# Shaping a minibinder against a Staphylococcus phage protein

Our target is a phage protein from Staphylococcus, possibly one domain of it.

Target sequence: MRFNQALVNEYLALVNDVNPIHNKIVPGQLVSQKMLLTISADAYQYCINYIKPILIDENIEFIEQSEHDIIAINDDGEIKIRISLTTKK

Starting binder: MELPQLIRVLELPKGRIAQVFKMTDQRGRTRYDVQIFLGDKIVNAYLANTEEEGLEYIEEVVAN

This is the structural model for those sequences.
Amino acid sequence: MRFNQALVNEYLALVNDVNPIHNKIVPGQLVSQKMLLTISADAYQYCINYIKPILIDENIEFIEQSEHDIIAINDDGEIKIRISLTTKK
Amino acid sequence: MELPQLIRVLELPKGRIAQVFKMTDQRGRTRYDVQIFLGDKIVNAYLANTEEEGLEYIEEVVAN
């Protein structure tokens, strides 16, 4: 999937973020919240690791590496985001 | 695609802020994403099935 400028702009308006870097870089939270929607489990505590920036129009794939680990990767296999499901603390 | 909806912002002790997002998946299920911030960092996060479950998580974090 790709995150285009129009979607990014809609999200930035929702969260009232005016940072001009987002004419190039997709907000990490926009991507990570979409990744959470791919999890089939009912309720989890989780941690997000933002590893590398995602560019506007970069092709991103979500991969569930295990029941407790989801990554976002690009076409070159670079890991951008990792979500780890954890036990309640 | 439908964007998450920020439905709650709660000020917590020790300078923390909780945000609760209502989200709808592709099958129409409603999920509640709870994020607790200290400054610009998420320090706790929980994906809940109901708003009540999400608020209970926040109470547990505050109690500990």

Every structure and binding effect we discuss is predicted by computation, and none has been measured.

## The paired strand and its neighbor

Trial 1 makes the mutation A45V, and computed binding goes down. Ala45 sits on the binder's fourth strand, where it pairs backbone to backbone with target Tyr46 and rests against that residue. With valine, the binder has no reliable placement on the target. Valine usually suits a strand, so the trouble may be a lack of room for its branched side chain.

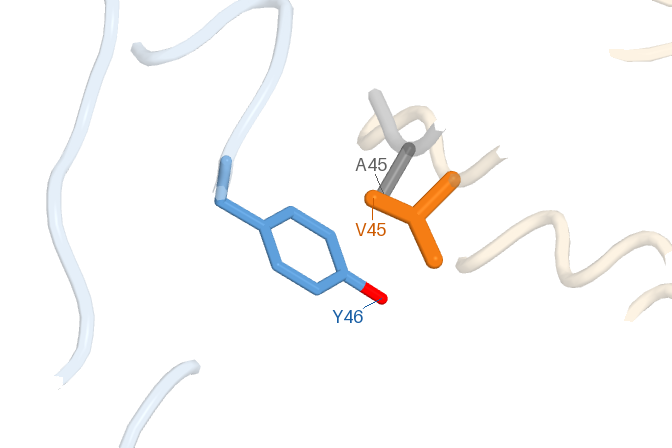
The A45V mutation beside target Tyr46, with the old side chain in gray, the new one in orange and the target in blue. These views use one predicted model apiece and draw its polar contacts as dashes; the text follows the consensus of the predictions, so the two can differ.

Trial 2 combines T24K and A45K, and the modelled interaction gets weaker. Thr24, on the binder's second strand, only grazes target Leu37, while binder Ala45 is part of the strand pairing. The variant settles into no dependable arrangement. We might suspect crowding at position 45 again, but we cannot separate the effects of the two lysines.

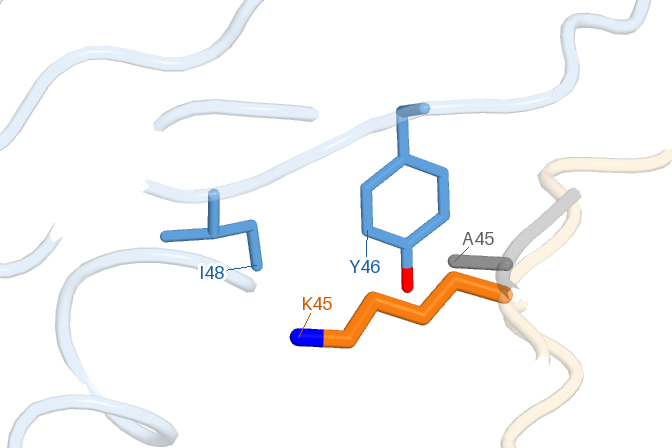
The A45K mutation with target Tyr46 and Ile48.

In trial 3, D33L with L47W is computed to be unfavorable. Asp33, on the binder's third strand, hydrogen-bonds to target Gln33 and Tyr46. Leu47, on its fourth, pairs with the backbone of target Tyr44 and touches target Tyr46. Once both change, the complex is uncertain. Either the loss of a polar group or the bulk of tryptophan could be responsible.

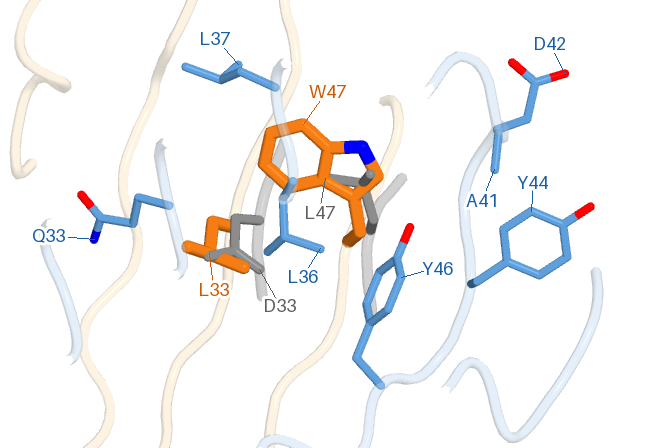
D33L and L47W among target residues including Gln33, Leu36, Tyr44 and Tyr46.

Trial 4 tries A45Y, which is predicted to be damaging. A large ring replaces the methyl group that lies against target Tyr46, and the binder cannot be placed with confidence. Branched, charged and aromatic replacements have now all fared worse than alanine, which suggests that size is the constraint.

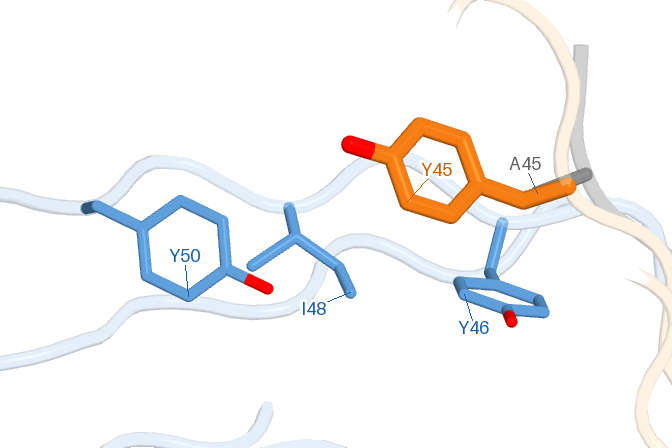
A45Y alongside target Tyr46, Ile48 and Tyr50.

Trial 5 pairs R31S with D33E, and computed binding goes down sharply. From the binder's third strand, Arg31 hydrogen-bonds to the backbone of target Ala41 and Asp42. Serine is probably too short to do that, and glutamate keeps the charge of binder Asp33 but may misplace it relative to target Gln33 and Tyr46. The variant gives no trustworthy structure in which to check either idea. Our starting binder remains the best design so far.

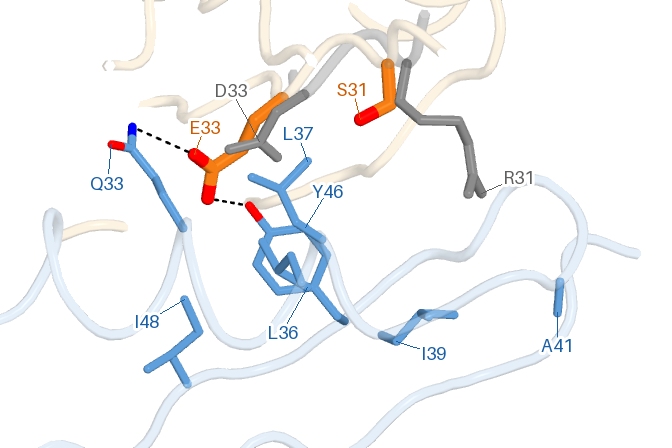
R31S and D33E with target residues including Gln33, Ala41 and Tyr46.

Trial 6 makes L47V, and the modelled interaction gets much stronger. Valine keeps leucine's backbone pairing with target Tyr44 and its contact with target Tyr46, and now also nestles against target Leu36 and Tyr44. Elsewhere, binder Met23 trades target Gln33 for Leu36, and binder Gln26 gains a backbone hydrogen bond with target Leu37 and contact with Thr38.

A compact, strand-favoring side chain may let the surfaces sit closer together, which would also fit the earlier result with tryptophan. We carry L47V forward.

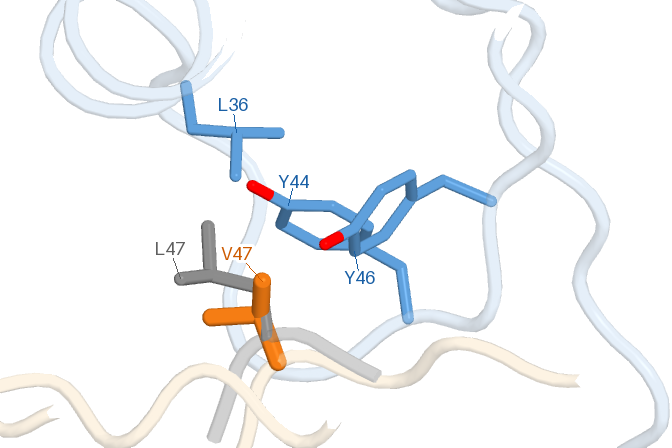
L47V with target Leu36, Tyr44 and Tyr46.

In trial 7, F21L with Q35N is predicted to be highly damaging. Phe21, on the binder's second strand, just brushes target Gln33, while Gln35, on its third, hydrogen-bonds to target Gln29 and Tyr46. No reliable complex emerges for the variant. Asparagine offers the same amide on a shorter arm, so lost reach is plausible, although removing the phenylalanine ring may matter too.

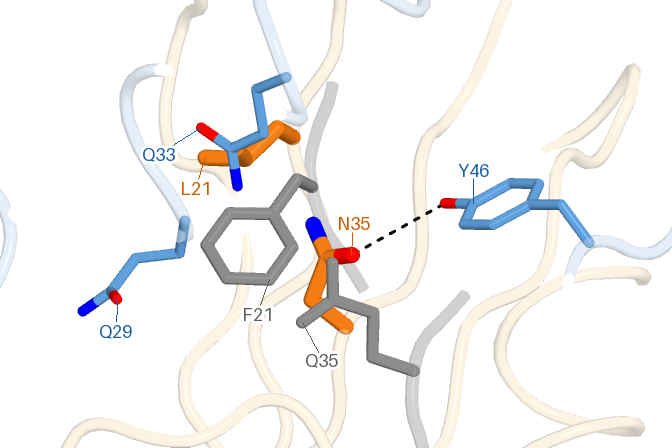
F21L and Q35N near target Gln29, Gln33 and Tyr46.

Trial 8 introduces Y46L, and computed binding goes down. This is the binder's own Tyr46, on the fourth strand, lying across target Ala43, Tyr44 and Gln45. Leucine keeps the latter two and reaches target Lys88, but gives up Ala43. Binder Tyr57 also loses its hydrogen bond to target Gln45, and binder Met23 leaves target Leu36. A new salt bridge from binder Arg29 to target Asp42 apparently cannot make up for the broad aromatic ring.

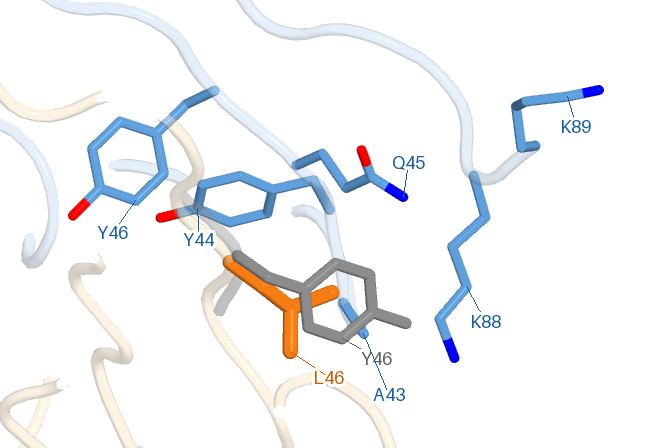
Binder mutation Y46L with target residues including Ala43, Tyr44, Gln45 and Lys88.

## The target's loop and the helix before it

Trial 9 combines R29K and R31K, and the pair is computed to be unfavorable. These third-strand arginines hydrogen-bond to the backbone of a target loop: binder Arg29 to Ile39, Ser40 and Ala41, and binder Arg31 to Ala41 and Asp42. Both lysines form salt bridges with target Asp42, but of those backbone bonds only the one from position 31 to Ala41 survives. Binder Asn49 also loses its bond to target Asp42.

Notice that the charge is unchanged. What seems to matter is arginine's broad guanidinium group, which can serve several backbone carbonyls at once.

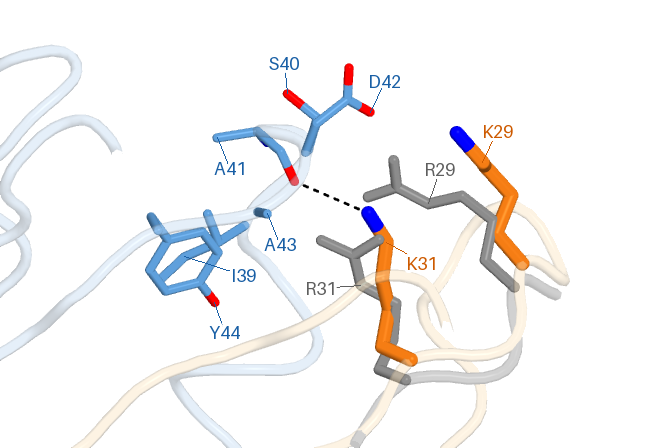
R29K and R31K beside the target stretch from Ile39 to Tyr44.

Trial 10 makes R31I alone, and the modelled interaction gets weaker. Isoleucine leans on target Leu37, but its side chain cannot hydrogen-bond to the loop. Binder Gln26 also lets go of target Leu37 and Thr38, and binder Arg29 loses its bond to target Ser40. Here we can attribute the loss to position 31, where hydrophobic contact appears to be a poor substitute for backbone recognition.

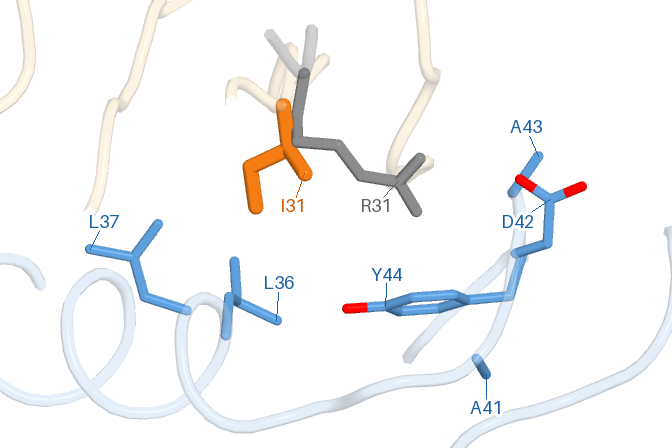
R31I with target residues including Leu37, Ala41 and Asp42.

Trial 11 pairs Y32F with Q35R, and computed binding goes up. Both lie on the binder's third strand, though neither ring at position 32 makes a lasting target contact. Where Gln35 bonds to target Gln29 and Tyr46, arginine bonds to the Gln29 backbone, Ser32 and Tyr46, and lies against target Gln33. Binder Leu6 takes over target Leu14 from binder Leu3, while binder Phe21 and Phe37 pick up target Val15 and Gln29, respectively.

Arginine's reach is a tempting explanation, but no variant isolates it. Both mutations join L47V in the best design so far.

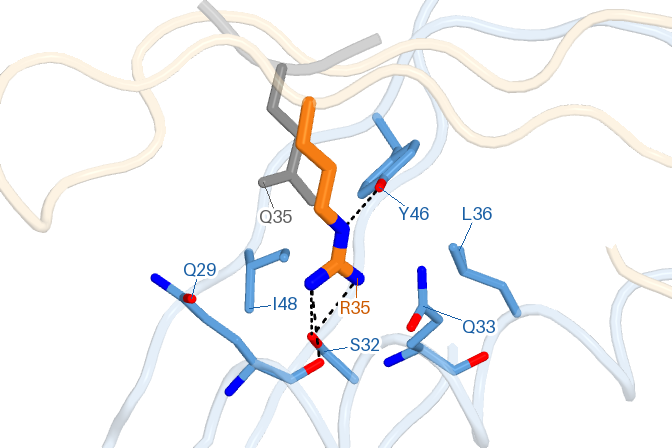
Q35R among target residues including Gln29, Ser32, Gln33 and Tyr46.

## The binder's N-terminus and the target's helices

In trial 12, L3H with D25L is computed to be strongly unfavorable. Leu3, in the binder's N-terminal loop, tucks against Leu7, Glu10 and Tyr11 on a target helix. Histidine hydrogen-bonds to Glu10 but loses the other two. At position 25, on the binder's second strand, leucine touches target Leu37 as aspartate does. Binder Met1 also loses target Lys34, and binder Gln26 loses its backbone bond to target Leu37. A polar ring may suit the helical patch poorly, though D25L could share the blame.

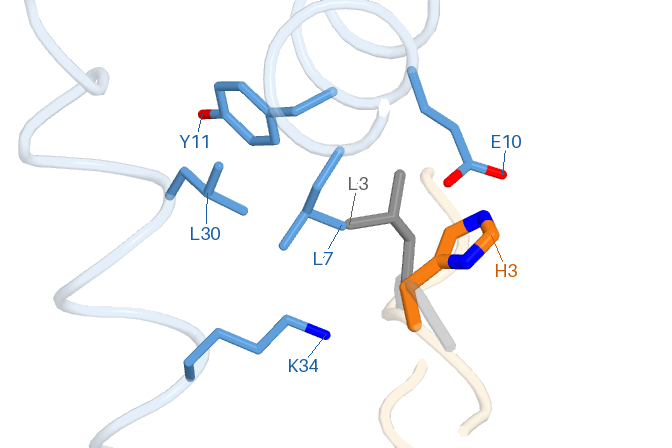
L3H with target Leu7, Glu10, Tyr11, Leu30 and Lys34.

Trial 13 tries P4N, which is predicted to be advantageous. Pro4, in the same binder loop, rests on target Gln33, whereas asparagine only skims target Leu14, Gln33 and Leu37. Binder Asp33 and Arg35 lose contacts with target Gln33, and binder Phe21 leaves target Val15. So the contacts do not explain the gain. Perhaps the loop benefits from losing proline's rigidity. We carry P4N forward with the earlier three mutations.

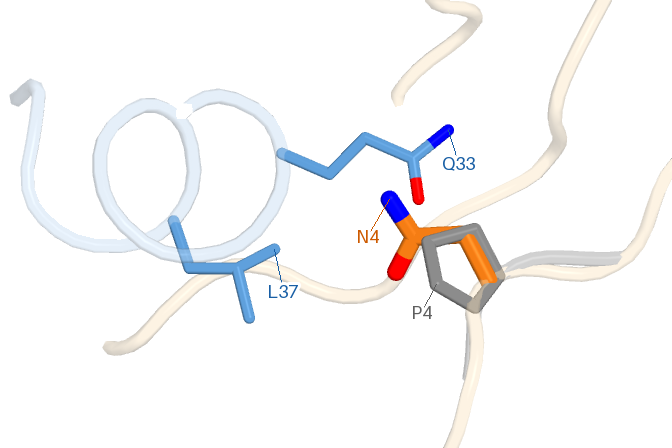
P4N near target Gln33 and Leu37.

Trial 14 makes L3F, and computed binding goes down. Phenylalanine retains leucine's partners, target Leu7, Glu10 and Tyr11, and adds Leu14 and Leu30. Binder Asn4 settles against target Gln33, while binder Met1 loses target Phe3. Touching more residues need not improve a prediction: the larger ring may disturb the fit of the N-terminus.

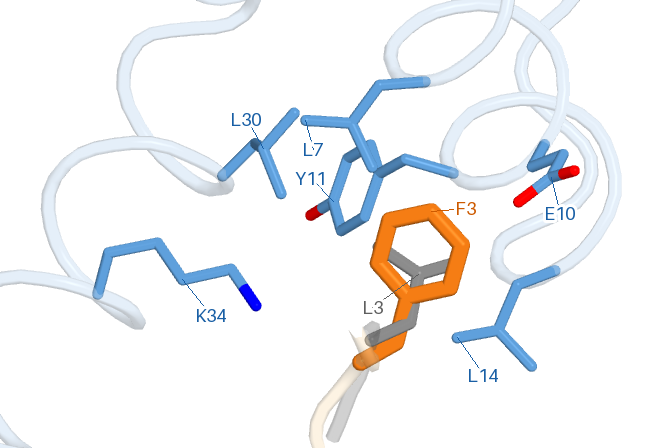
L3F among target Leu7, Glu10, Tyr11, Leu14, Leu30 and Lys34.

Trial 15 combines M1Y and R29S, and the modelled interaction gets much weaker. Binder Met1 lies against target Phe3, Leu7 and Lys34, while tyrosine merely brushes Lys34 and Leu37. Serine at binder position 29 keeps no steady contact with the target loop. Binder Arg31 finds new backbone bonds to target Leu36 and Ile39, but binder Gln26 loses its hold on target Leu37 and Thr38. Separate anchoring points suffer together, so we cannot divide the cost between them.

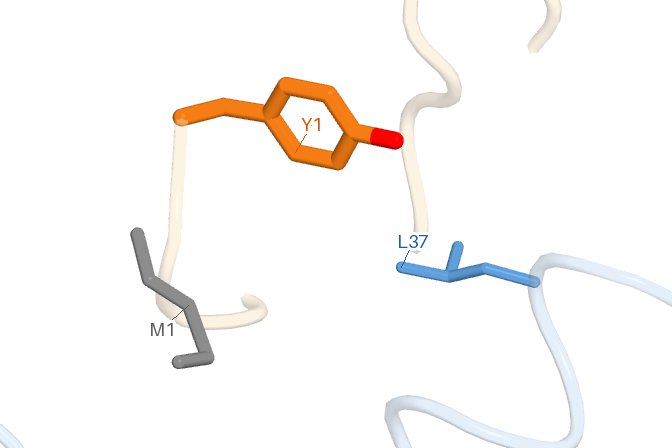
M1Y near target Leu37, with the old binder laid onto the new pose.

## The face of the binder's sheet

In trial 16, D25K with F37N is predicted to be damaging. Binder Asp25 touches target Leu37, and lysine finds no stable partner. Phe37, on the binder's third strand, covers target Gln29, which asparagine hardly reaches. Nearby, binder Gln26 exchanges its backbone pairing with target Leu37 for a different hydrogen bond, and binder Arg27 leaves target Ser40. Lost packing at either mutated site could account for the result.

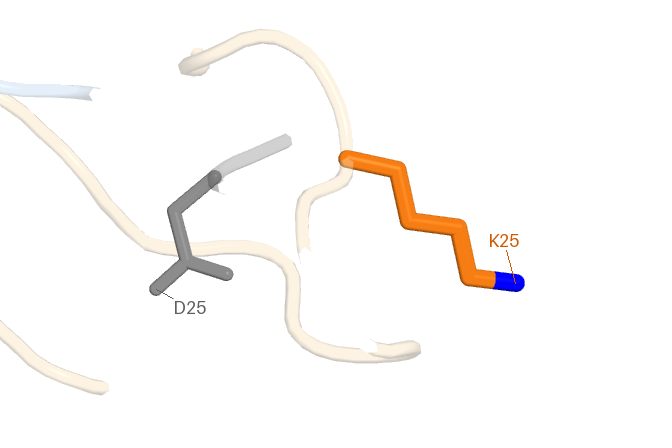
D25K with the old binder laid onto the new pose and no target residue close enough to be drawn.

Trial 17 pairs F21M with R35Y, and computed binding goes down steeply. Binder Phe21 rests on target Gln33, and binder Arg35 links target Gln29, Ser32 and Tyr46. With both replaced, the prediction offers no dependable complex. A rigid tyrosine probably cannot reproduce arginine's hydrogen bonds, but as in trial 7, position 21 changes at the same time.

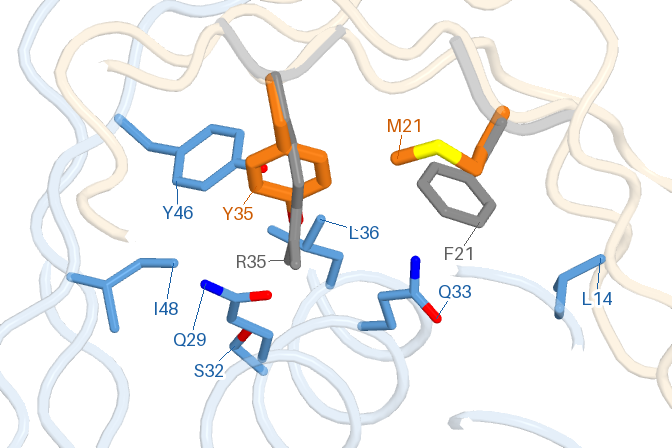
F21M and R35Y, with the variant laid onto the earlier design's pose, near target residues including Gln29, Ser32, Gln33 and Tyr46.

## What this target wants from a binder

The best design overall comes from trial 13 and carries P4N, Y32F, Q35R and L47V. Its predicted binding is much stronger than that of the starting binder, and its interface is modelled with confidence.

Final binder: MELNQLIRVLELPKGRIAQVFKMTDQRGRTRFDVRIFLGDKIVNAYVANTEEEGLEYIEEVVAN

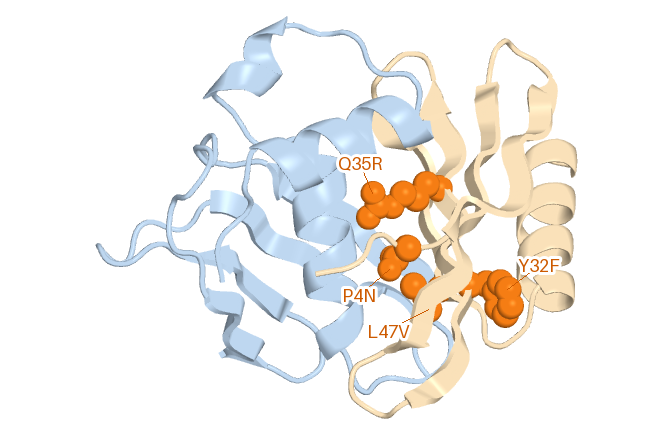
The whole final complex, with the target in pale blue, the binder in pale orange and the side chains changed by P4N, Y32F, Q35R and L47V as orange spheres.

So what do the predictions favor? First, they favor a binder strand paired closely with target Tyr44 and Tyr46. On the binder, that means a tiny alanine at 45, an aromatic tyrosine at 46 and a compact valine at 47, the source of the largest predicted gain.

Second, they favor long hydrogen-bond donors: binder Arg29 and Arg31 for the target backbone from Ile39 to Asp42, and binder Arg35, tested together with Phe32, for target Gln29, Ser32 and Tyr46. Binder Asp33 adds a short polar link to that same tyrosine.

Third, they favor moderately sized hydrophobic side chains, binder Met1 and Leu3, against the patch around target Leu7, with asparagine preferred to proline at binder position 4. Binder Phe21, Asp25 and Phe37 supply further packing, although these, like Met1, Arg29 and Asp33, are only ever mutated in pairs.

The predictions argue against adding bulk at binder positions 3, 45 and 47, against trading the arginines' backbone bonds for salt bridges or hydrophobic contact, and against treating a new contact as a gain before checking what is lost elsewhere.